Substitutions in a nanobody designed against a Microbacterium AIG2-like protein

The starting design is a nanobody (VHH) that rests its three complementarity-determining regions (CDRs) and one framework residue on a surface formed mainly by the target's strands and loops. The target is a gamma-glutamylcyclotransferase AIG2-like domain-containing protein from Microbacterium, or possibly one domain of it. All structures and binding changes described here are predictions of a computational model, not experimental observations.

Target sequence: MADSGENLVFSYGTLLDADVQRAVFGRALDGDDDVLVGYTIDYIDVPDPRVFELSGKSVHPIIRPTASPLDKVVGKVLTLTDEELEAGDDYELSMYRRASVTLASGRTAWVYISTPEGDLRDSAD

Starting design: EVQLVESGGGLVQPGGSLTLSCAASGSTSGIFFTAWYRQAPGKKRELVAGIYVSGVTFYMDSVKGRFTISRDNAKNSVYLQMNSLRAEDTAVYYCAADKVRYLEVSEYWGQGTLVTVSS

Co-folded model of the target and the binder:
């Protein structure tokens, strides 16, 4: 069978907001509660004017991995088409990378994270 | 609306074994983590072992290799197999479960079961 283009994305920030979802994906999305283990929340300044216009916020949560299985992030799993995943990437791209994780429920999903060393935005040629 | 009932505590000699059971009832949908904690007199409560619905487990260092946590989803039960018991394992053992609903985590606790390791 060909892939249906179903993409699971664990969201913990402004992509959970229905107004942001409508602006980014063209629709509000139902999600399933889930938990990401081994990560903690930090906050970053997102200087992208488009993100501010869509979310109303310049400071956004971001997660980073830890060594502790007791660190947890609560969020929801969103089911996105390939096109919606690209739109989500465009919304998140400048400050984050997408990684594959296994959630507390056992589901595998994408998540937007930063590196433990911080952002290497312009260090590569 | 989640109730947790522990059982299996008792008196055991050093080096012995004991199995604790934690049966969950009520609105158990959304429980993602179940764990055993213990508290000895005069000490702070500590996380002993935990298990996620995914099957991932956690153990405190002092019990690794001696204790095993497992779950039976059909019975809504979690078990702690305790082998090679030591006097320092003497404590009241509590079962706790974390449940997520509507982006909120609620924590539920049992009443505790006493484990005494003594000659």
């Amino acid at each position: 069978m060909a892939d249906s283009g179903e993409n699971l994305v664990f969201s913990y920030g402004t992509l959970l907001d229905a107004d942001v979802q409508r602006a980014v994906f063209g629709r509000a999305l139902d999600g399933d509660d889930d938990v990401l283990v081994g990560y903690t929340i930090d906050y970053i300044d997102v200087p992208d004017p488009r993100v501010f216009e869509l979310s109303g916020k310049s400071v956004h949560p971001i997660i980073r991995p830890t060594a502790s299985p007791l660190d947890k992030v609560v969020g929801k799993v969103l089911t996105l088409t390939d096109e919606e995943l690209e739109a989500g990437d465009d919304y998140e791209l400048s400050m984050y990378r997408r990684a594959s994780v296994t959630l507390a429920s056992g589901r595998t999903a994408w998540v937007y994270i930063s590196t433990p060393e911080g952002d290497l935005r312009d260090s590569a040629d | 609306e989640v109730q947790l009932v522990e059982s299996g505590g008792g008196l055991v000699q050093p080096g012995g074994s004991l199995t604790l059971s934690c049966a969950a009832s009520g609105s158990t949908s959304g429980i993602f983590f179940t764990a055993w904690y213990r508290q000895a007199p005069g000490k702070k409560r500590e996380l002993v072992a935990g298990i996620y619905v995914s099957g991932v487990t956690f153990y405190m260092d002092s019990v690794k290799g001696r204790f095993t946590i497992s779950r039976d989803n059909a019975k809504n039960s979690v078990y702690l197999q305790m082998n090679s018991l030591r006097a320092e394992d003497t404590a009241v053992y509590y079962c706790a479960a974390d449940k997520v609903r509507y982006l909120e985590v609620s924590e539920y606790w049992g009443q505790g079961t006493l484990v005494t390791v003594s000659s």

Residues are numbered sequentially along each chain, not by an antibody scheme. In the binder's CDR1, Phe32 lies against target Val35, Lys72 and Ala104. In CDR2, Tyr52 contacts target Val37 and hydrogen-bonds to the backbone of target Pro69, Phe58 rests on that proline, and Ser54 makes a backbone-to-backbone hydrogen bond with target Ala104. Framework Leu47 meets target Leu70. In CDR3, Val100 sits on target Asp33 and Val35, the backbones of Tyr102 and Leu103 hydrogen-bond to target Asp33, and the Leu103 side chain nestles among target Leu16, Val74, Gly75 and Lys76.

Every substitution is in the binder. Each mutant is compared with the parent sequence, meaning the best design up to that point.

1. The combination of Tyr52Trp, Phe58Ile and Leu103Val is computed to be unfavorable. It alters the CDR2 residues facing target Val37 and Pro69 and shortens the CDR3 side chain that reaches target Leu16 and Val74. The mutant cannot be placed reliably on the target, so its contacts are unknown, and no single substitution can be blamed.

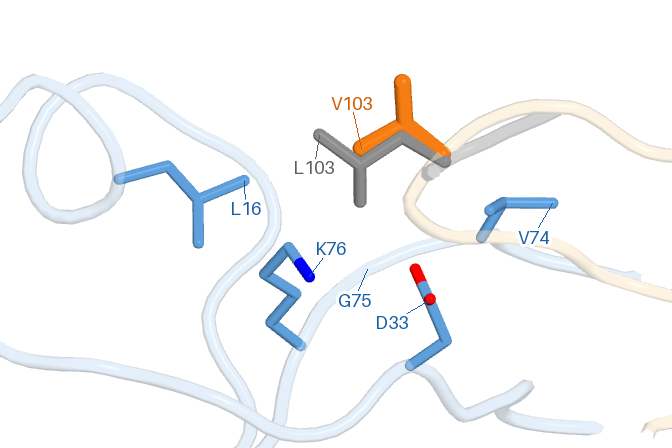
Leu103Val laid onto the parent's pose near target Leu16, Val74 and Lys76, with the old side chain gray, the new one orange and target residues blue. Throughout, dashed lines are the polar contacts of just the one model drawn; the description keeps to bonds found in a majority of the models.

2. With Leu103Trp alone, predicted affinity is lower. The parent's leucine fits against target Leu16, Val74, Gly75 and Lys76, whereas the mutant has no dependable binding geometry. Tryptophan is also hydrophobic, so the likely difficulty is the size and shape of its rigid indole ring. The starting design remains the parent sequence.

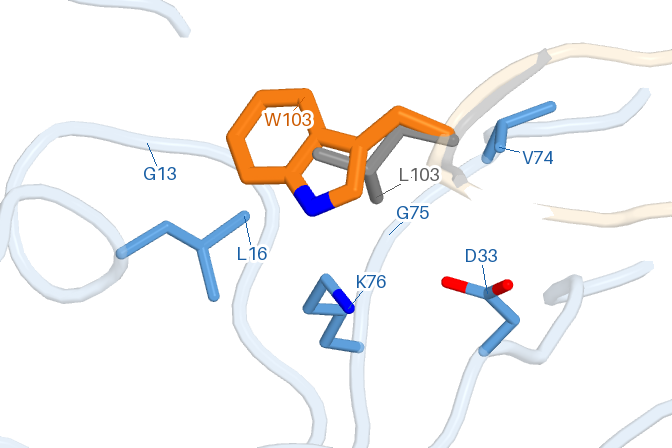
Leu103Trp with target Gly13, Leu16, Asp33, Val74, Gly75 and Lys76.

3. Asp98Glu, in CDR3, comes out ahead in the prediction. Aspartate only grazes target Lys72, while glutamate forms a salt bridge with it. The charge is the same, which suggests that the extra methylene group supplies the reach needed to pair the carboxylate with the lysine's amino group. Glu98 is carried forward.

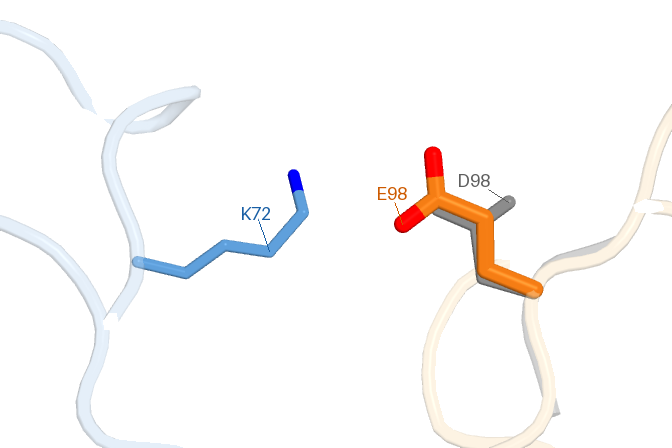
Asp98Glu beside target Lys72.

4. When Ser54Trp, Glu98Ala and Leu103Thr are made together, the modelled interface deteriorates sharply. No trustworthy pose emerges, so any explanation rests on the parent's contacts. Alanine cannot keep the salt bridge to target Lys72, threonine is shorter and more polar than the leucine it replaces, and tryptophan adds bulk where CDR2 meets the backbone of target Ala104. Any of these could contribute, and none is kept.

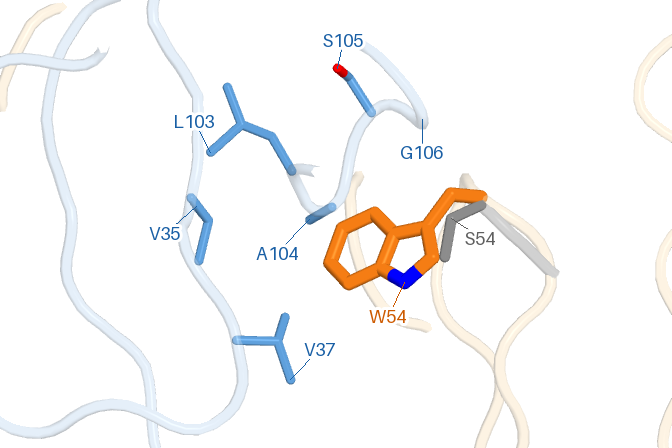
Ser54Trp superimposed on the parent's pose, with target Val35, Val37, Ala104 and Ser105.

5. Phe32Trp, in CDR1, is computed to be strongly unfavorable. Phenylalanine lies among target Val35, Lys72 and Ala104, and with tryptophan there the binder's position becomes uncertain. Aromatic character alone appears insufficient, perhaps because the larger ring system does not fit between these neighbors. The binder keeps Phe32.

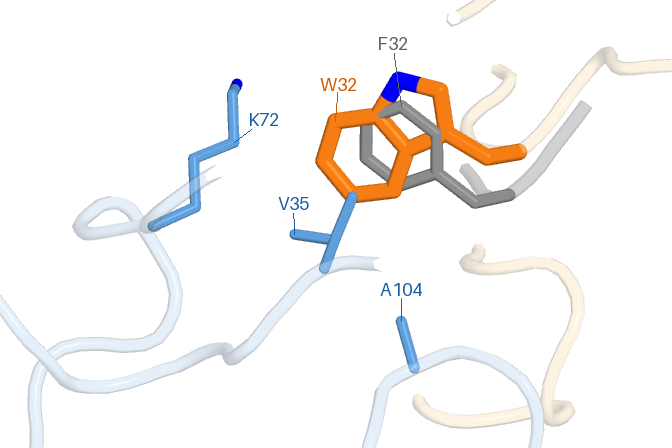
Phe32Trp with target Val35, Lys72 and Ala104.

6. Predicted affinity is higher with Tyr52Ile, in CDR2. Isoleucine gives up the hydrogen bond to the backbone of target Pro69, keeps the contact with target Val37 and adds one with target Ala104. Elsewhere, binder Phe32 loses contact with target Lys72, and binder Val53 with target Ser105. A compact aliphatic group against two small nonpolar residues may outweigh these losses. This mutant becomes the parent sequence.

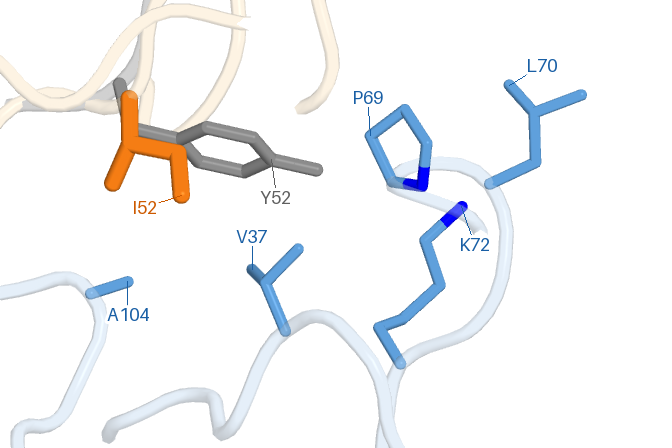
Tyr52Ile among target Val37, Pro69, Leu70, Lys72 and Ala104.

7. Val100Ile, in CDR3, leaves predicted affinity about the same. Both side chains rest on target Asp33 and Val35, so the added carbon finds no new partner. Binder Phe32 and Glu98 gain packing against target Lys72, without evident benefit. The parent sequence retains valine.

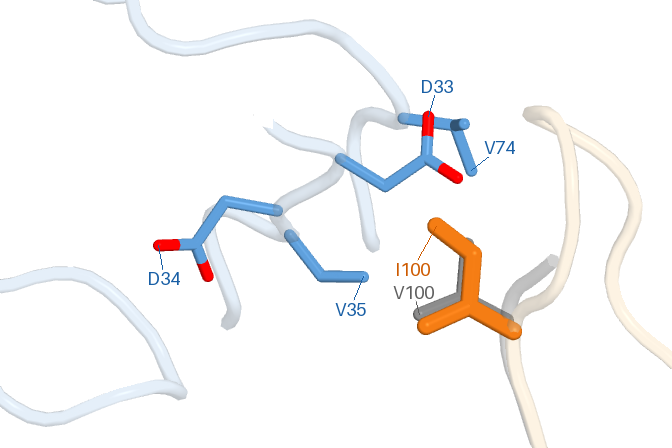
Val100Ile near target Asp33, Asp34, Val35 and Val74.

8. The mutant carrying Phe32Ala, Phe33Tyr and Leu103Arg comes out far behind in the prediction, and its placement is unresolved. Alanine removes the CDR1 ring that, in this parent, covers target Val35, Val37 and Ala104. Tyrosine adds a hydroxyl to a residue that only skims target Pro69. Arginine would bring positive charge to a largely nonpolar patch beside target Lys76. The lost ring and the added charge are plausible causes, but their effects cannot be separated.

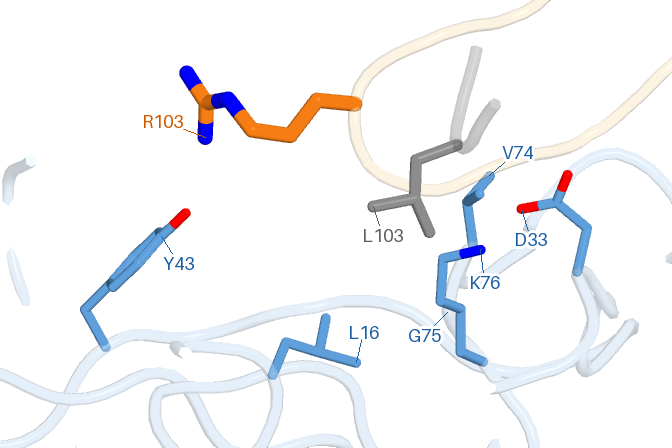
Leu103Arg overlaid on the parent's pose, with target Leu16, Asp33, Tyr43, Val74 and Lys76.

9. Leu103Glu gives a much lower predicted affinity. The backbone hydrogen bond to target Asp33 and the contact with target Lys76 survive, but those with target Leu16, Val74 and Gly75 disappear. No salt bridge forms with the lysine, so the binder probably gives up hydrophobic burial for a charge that earns little in return. Binder Phe32 regains contact with target Lys72, which does not make up the difference.

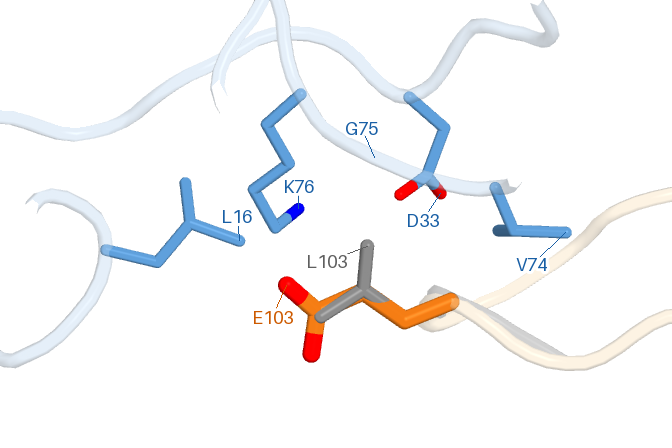
Leu103Glu with target Leu16, Asp33, Val74, Gly75 and Lys76.

10. Phe58Ala, in CDR2, is computed to be roughly neutral. Alanine still touches target Pro69, as phenylalanine does, and binder Phe32 again picks up target Lys72. The phenyl ring at position 58 therefore seems dispensable, with a methyl group enough to meet the proline. The parent sequence is unchanged.

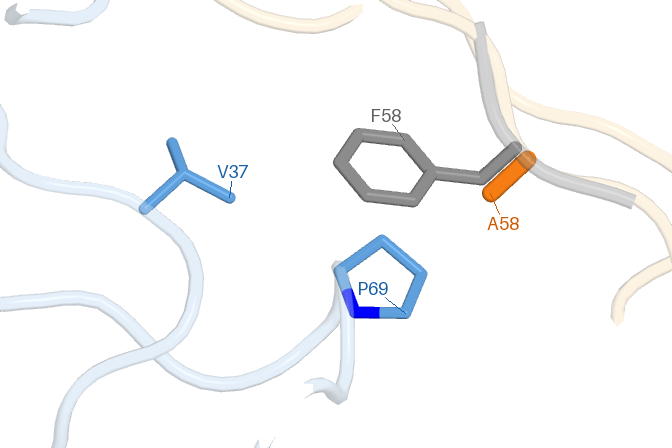
Phe58Ala beside target Val37 and Pro69.

11. With Phe58Ile, the modelled interface deteriorates. Isoleucine also contacts target Pro69, and binder Phe32 gains target Lys72 just as in the alanine mutant, so the contacts do not explain the result. Since both a larger and a smaller residue do better here, isoleucine's branching close to the backbone is a more plausible cause than its volume.

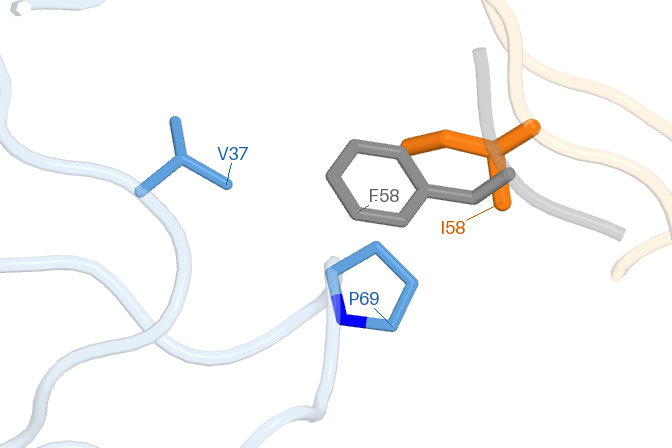
Phe58Ile beside target Val37 and Pro69.

12. Together, Ile52Val, Phe58Ala and Tyr102Asn are computed to be favorable. Each smaller residue keeps its predecessor's contacts: valine with target Val37 and Ala104, alanine with target Pro69, and asparagine, through its backbone, with target Asp33. The gains appear in CDR1, where Phe32 meets target Lys72 and Phe33 meets target Leu70. Trimming may let the binder settle differently. Phe58Ala is about neutral alone, and the other two are not tested separately. All three pass into the parent sequence.

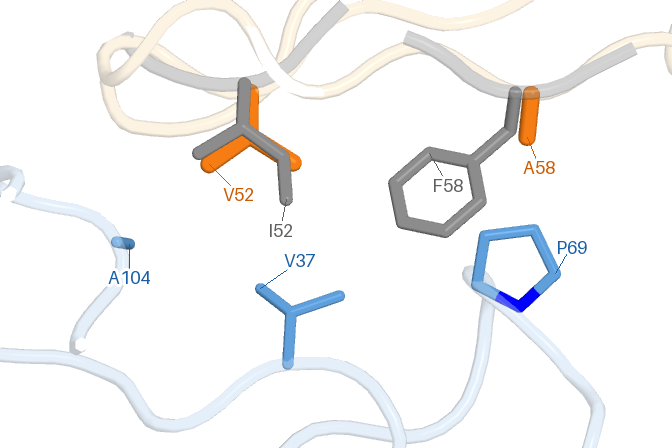
Ile52Val and Phe58Ala with target Val37, Pro69 and Ala104.

13. Arg101Gln, in CDR3, comes out about level in the prediction. Arginine and glutamine each make only marginal contact with target Asp33, suggesting that the positive charge contributes little despite the nearby carboxylate. An added contact between binder Phe32 and target Val37 brings no clear advantage, and arginine stays.

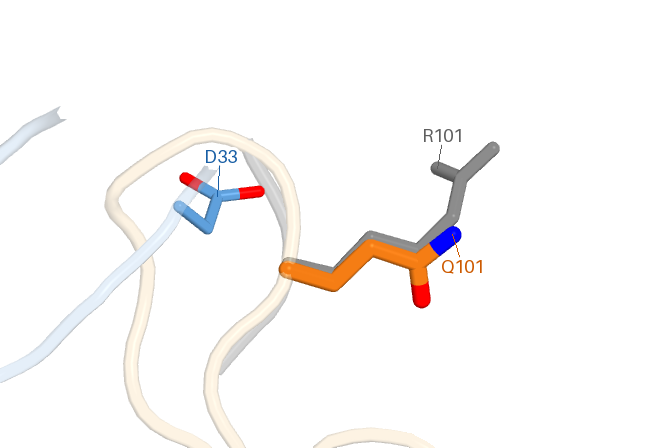
Arg101Gln near target Asp33.

14. For Leu103Gly, predicted affinity is lower. Glycine preserves the backbone hydrogen bond to target Asp33 but has no side chain to lay against target Leu16, Val74, Gly75 and Lys76. This points to a contribution from leucine's packing beyond the backbone bond, although glycine's flexibility could also loosen CDR3. Leucine is retained.

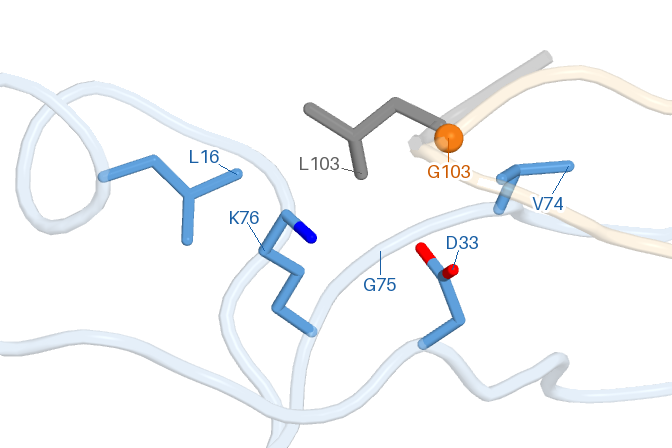
Leu103Gly with target Leu16, Asp33, Val74, Gly75 and Lys76.

15. With Val52Tyr, Val53Pro and Glu104Asp, the modelled interface improves. Tyrosine keeps valine's contacts with target Val37 and Ala104, adds target Lys72 and restores the hydrogen bond to the backbone of target Pro69. Proline, like the valine before it, only brushes target Ala104 and Ser105, though it may stiffen CDR2. Neither acidic residue at binder position 104 has a stable target partner. Elsewhere, binder Ala58 gains target Leu70 and binder Asn102 hydrogen-bonds to target Lys76, while binder Phe32, Phe33 and Val100 lose target Ala104, Leu70 and Val35, respectively. Tyrosine trails isoleucine in mutant 6, so its value may depend on its neighbors, and no one substitution can be credited here. All three are carried forward.

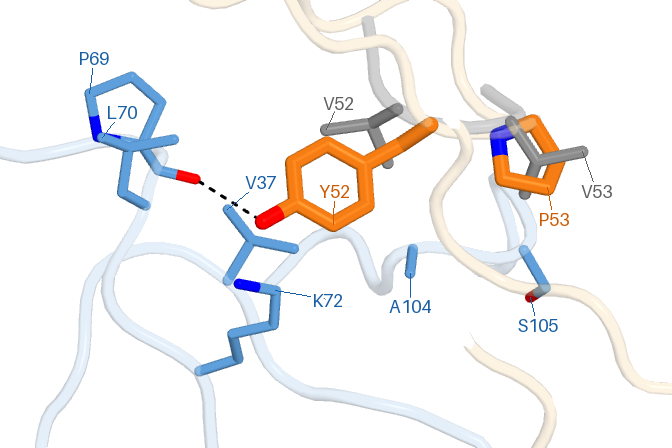
Val52Tyr and Val53Pro with target Val37, Pro69, Lys72, Ala104 and Ser105.

16. Pro53Trp, Thr57Ala and Arg101Asn together come out far behind in the prediction. Tryptophan lies against target Ser105, which proline scarcely reaches. Alanine loses threonine's faint contact with target Pro69, and asparagine, like arginine, stays at the fringe of target Asp33. Binder Phe33 also loses its packing against target Lys72. These modest changes do not readily account for so large a drop. An altered CDR2 conformation is one possibility, but the three substitutions are not separated.

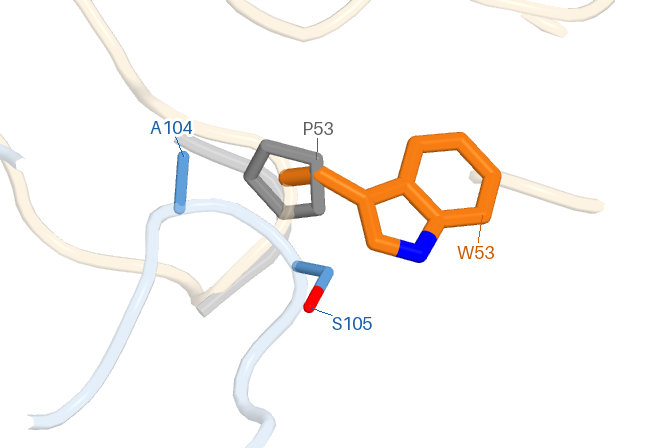
Pro53Trp beside target Ala104 and Ser105.

The best design overall is mutant 15, whose predicted affinity is far higher than that of the starting design and whose interface is modelled with confidence. Its net substitutions are Val53Pro, Phe58Ala, Asp98Glu, Tyr102Asn and Glu104Asp, with position 52 back at tyrosine.

Final design: EVQLVESGGGLVQPGGSLTLSCAASGSTSGIFFTAWYRQAPGKKRELVAGIYPSGVTAYMDSVKGRFTISRDNAKNSVYLQMNSLRAEDTAVYYCAAEKVRNLDVSEYWGQGTLVTVSS

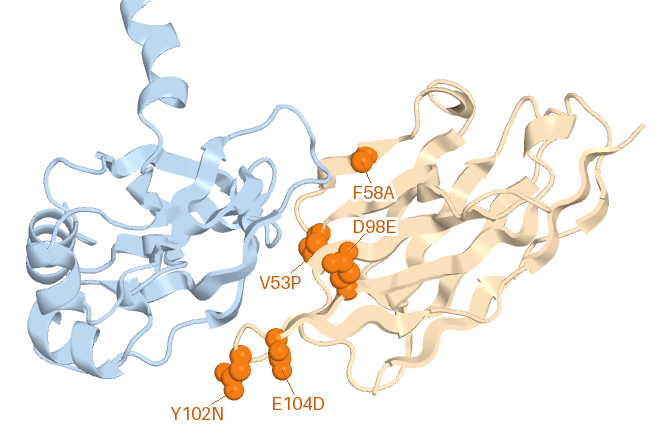
The whole final complex, with the target pale blue, the binder pale orange and the side chains that differ from the starting design as orange spheres.

Against this target, the predictions favor closely sized hydrophobic side chains supported by a salt bridge and backbone hydrogen bonds. Leucine is preferred at binder position 103, on the patch around target Leu16, Gly75 and Lys76, and phenylalanine at binder position 32, against target Val35 and Lys72. Binder position 98 favors glutamate, which is long enough to pair with target Lys72. Binder position 52 calls for a side chain that covers target Val37 and Ala104, as isoleucine, valine or tyrosine can in a suitable setting. Around these, the final model holds backbone hydrogen bonds from binder Ser54 to target Ala104 and from binder Asn102 and Leu103 to target Asp33, with framework Leu47 against target Leu70.

The predictions leave more freedom at binder position 58 (phenylalanine or alanine), 100 (valine or isoleucine) and 101 (arginine or glutamine). They disfavor tryptophan at 32, isoleucine at 58, and tryptophan, glycine or especially glutamate at 103. Tryptophan at 52, 53 or 54 appears only in combinations that fall behind, which is weaker evidence, but no tested mutant that adds this bulky residue is favored.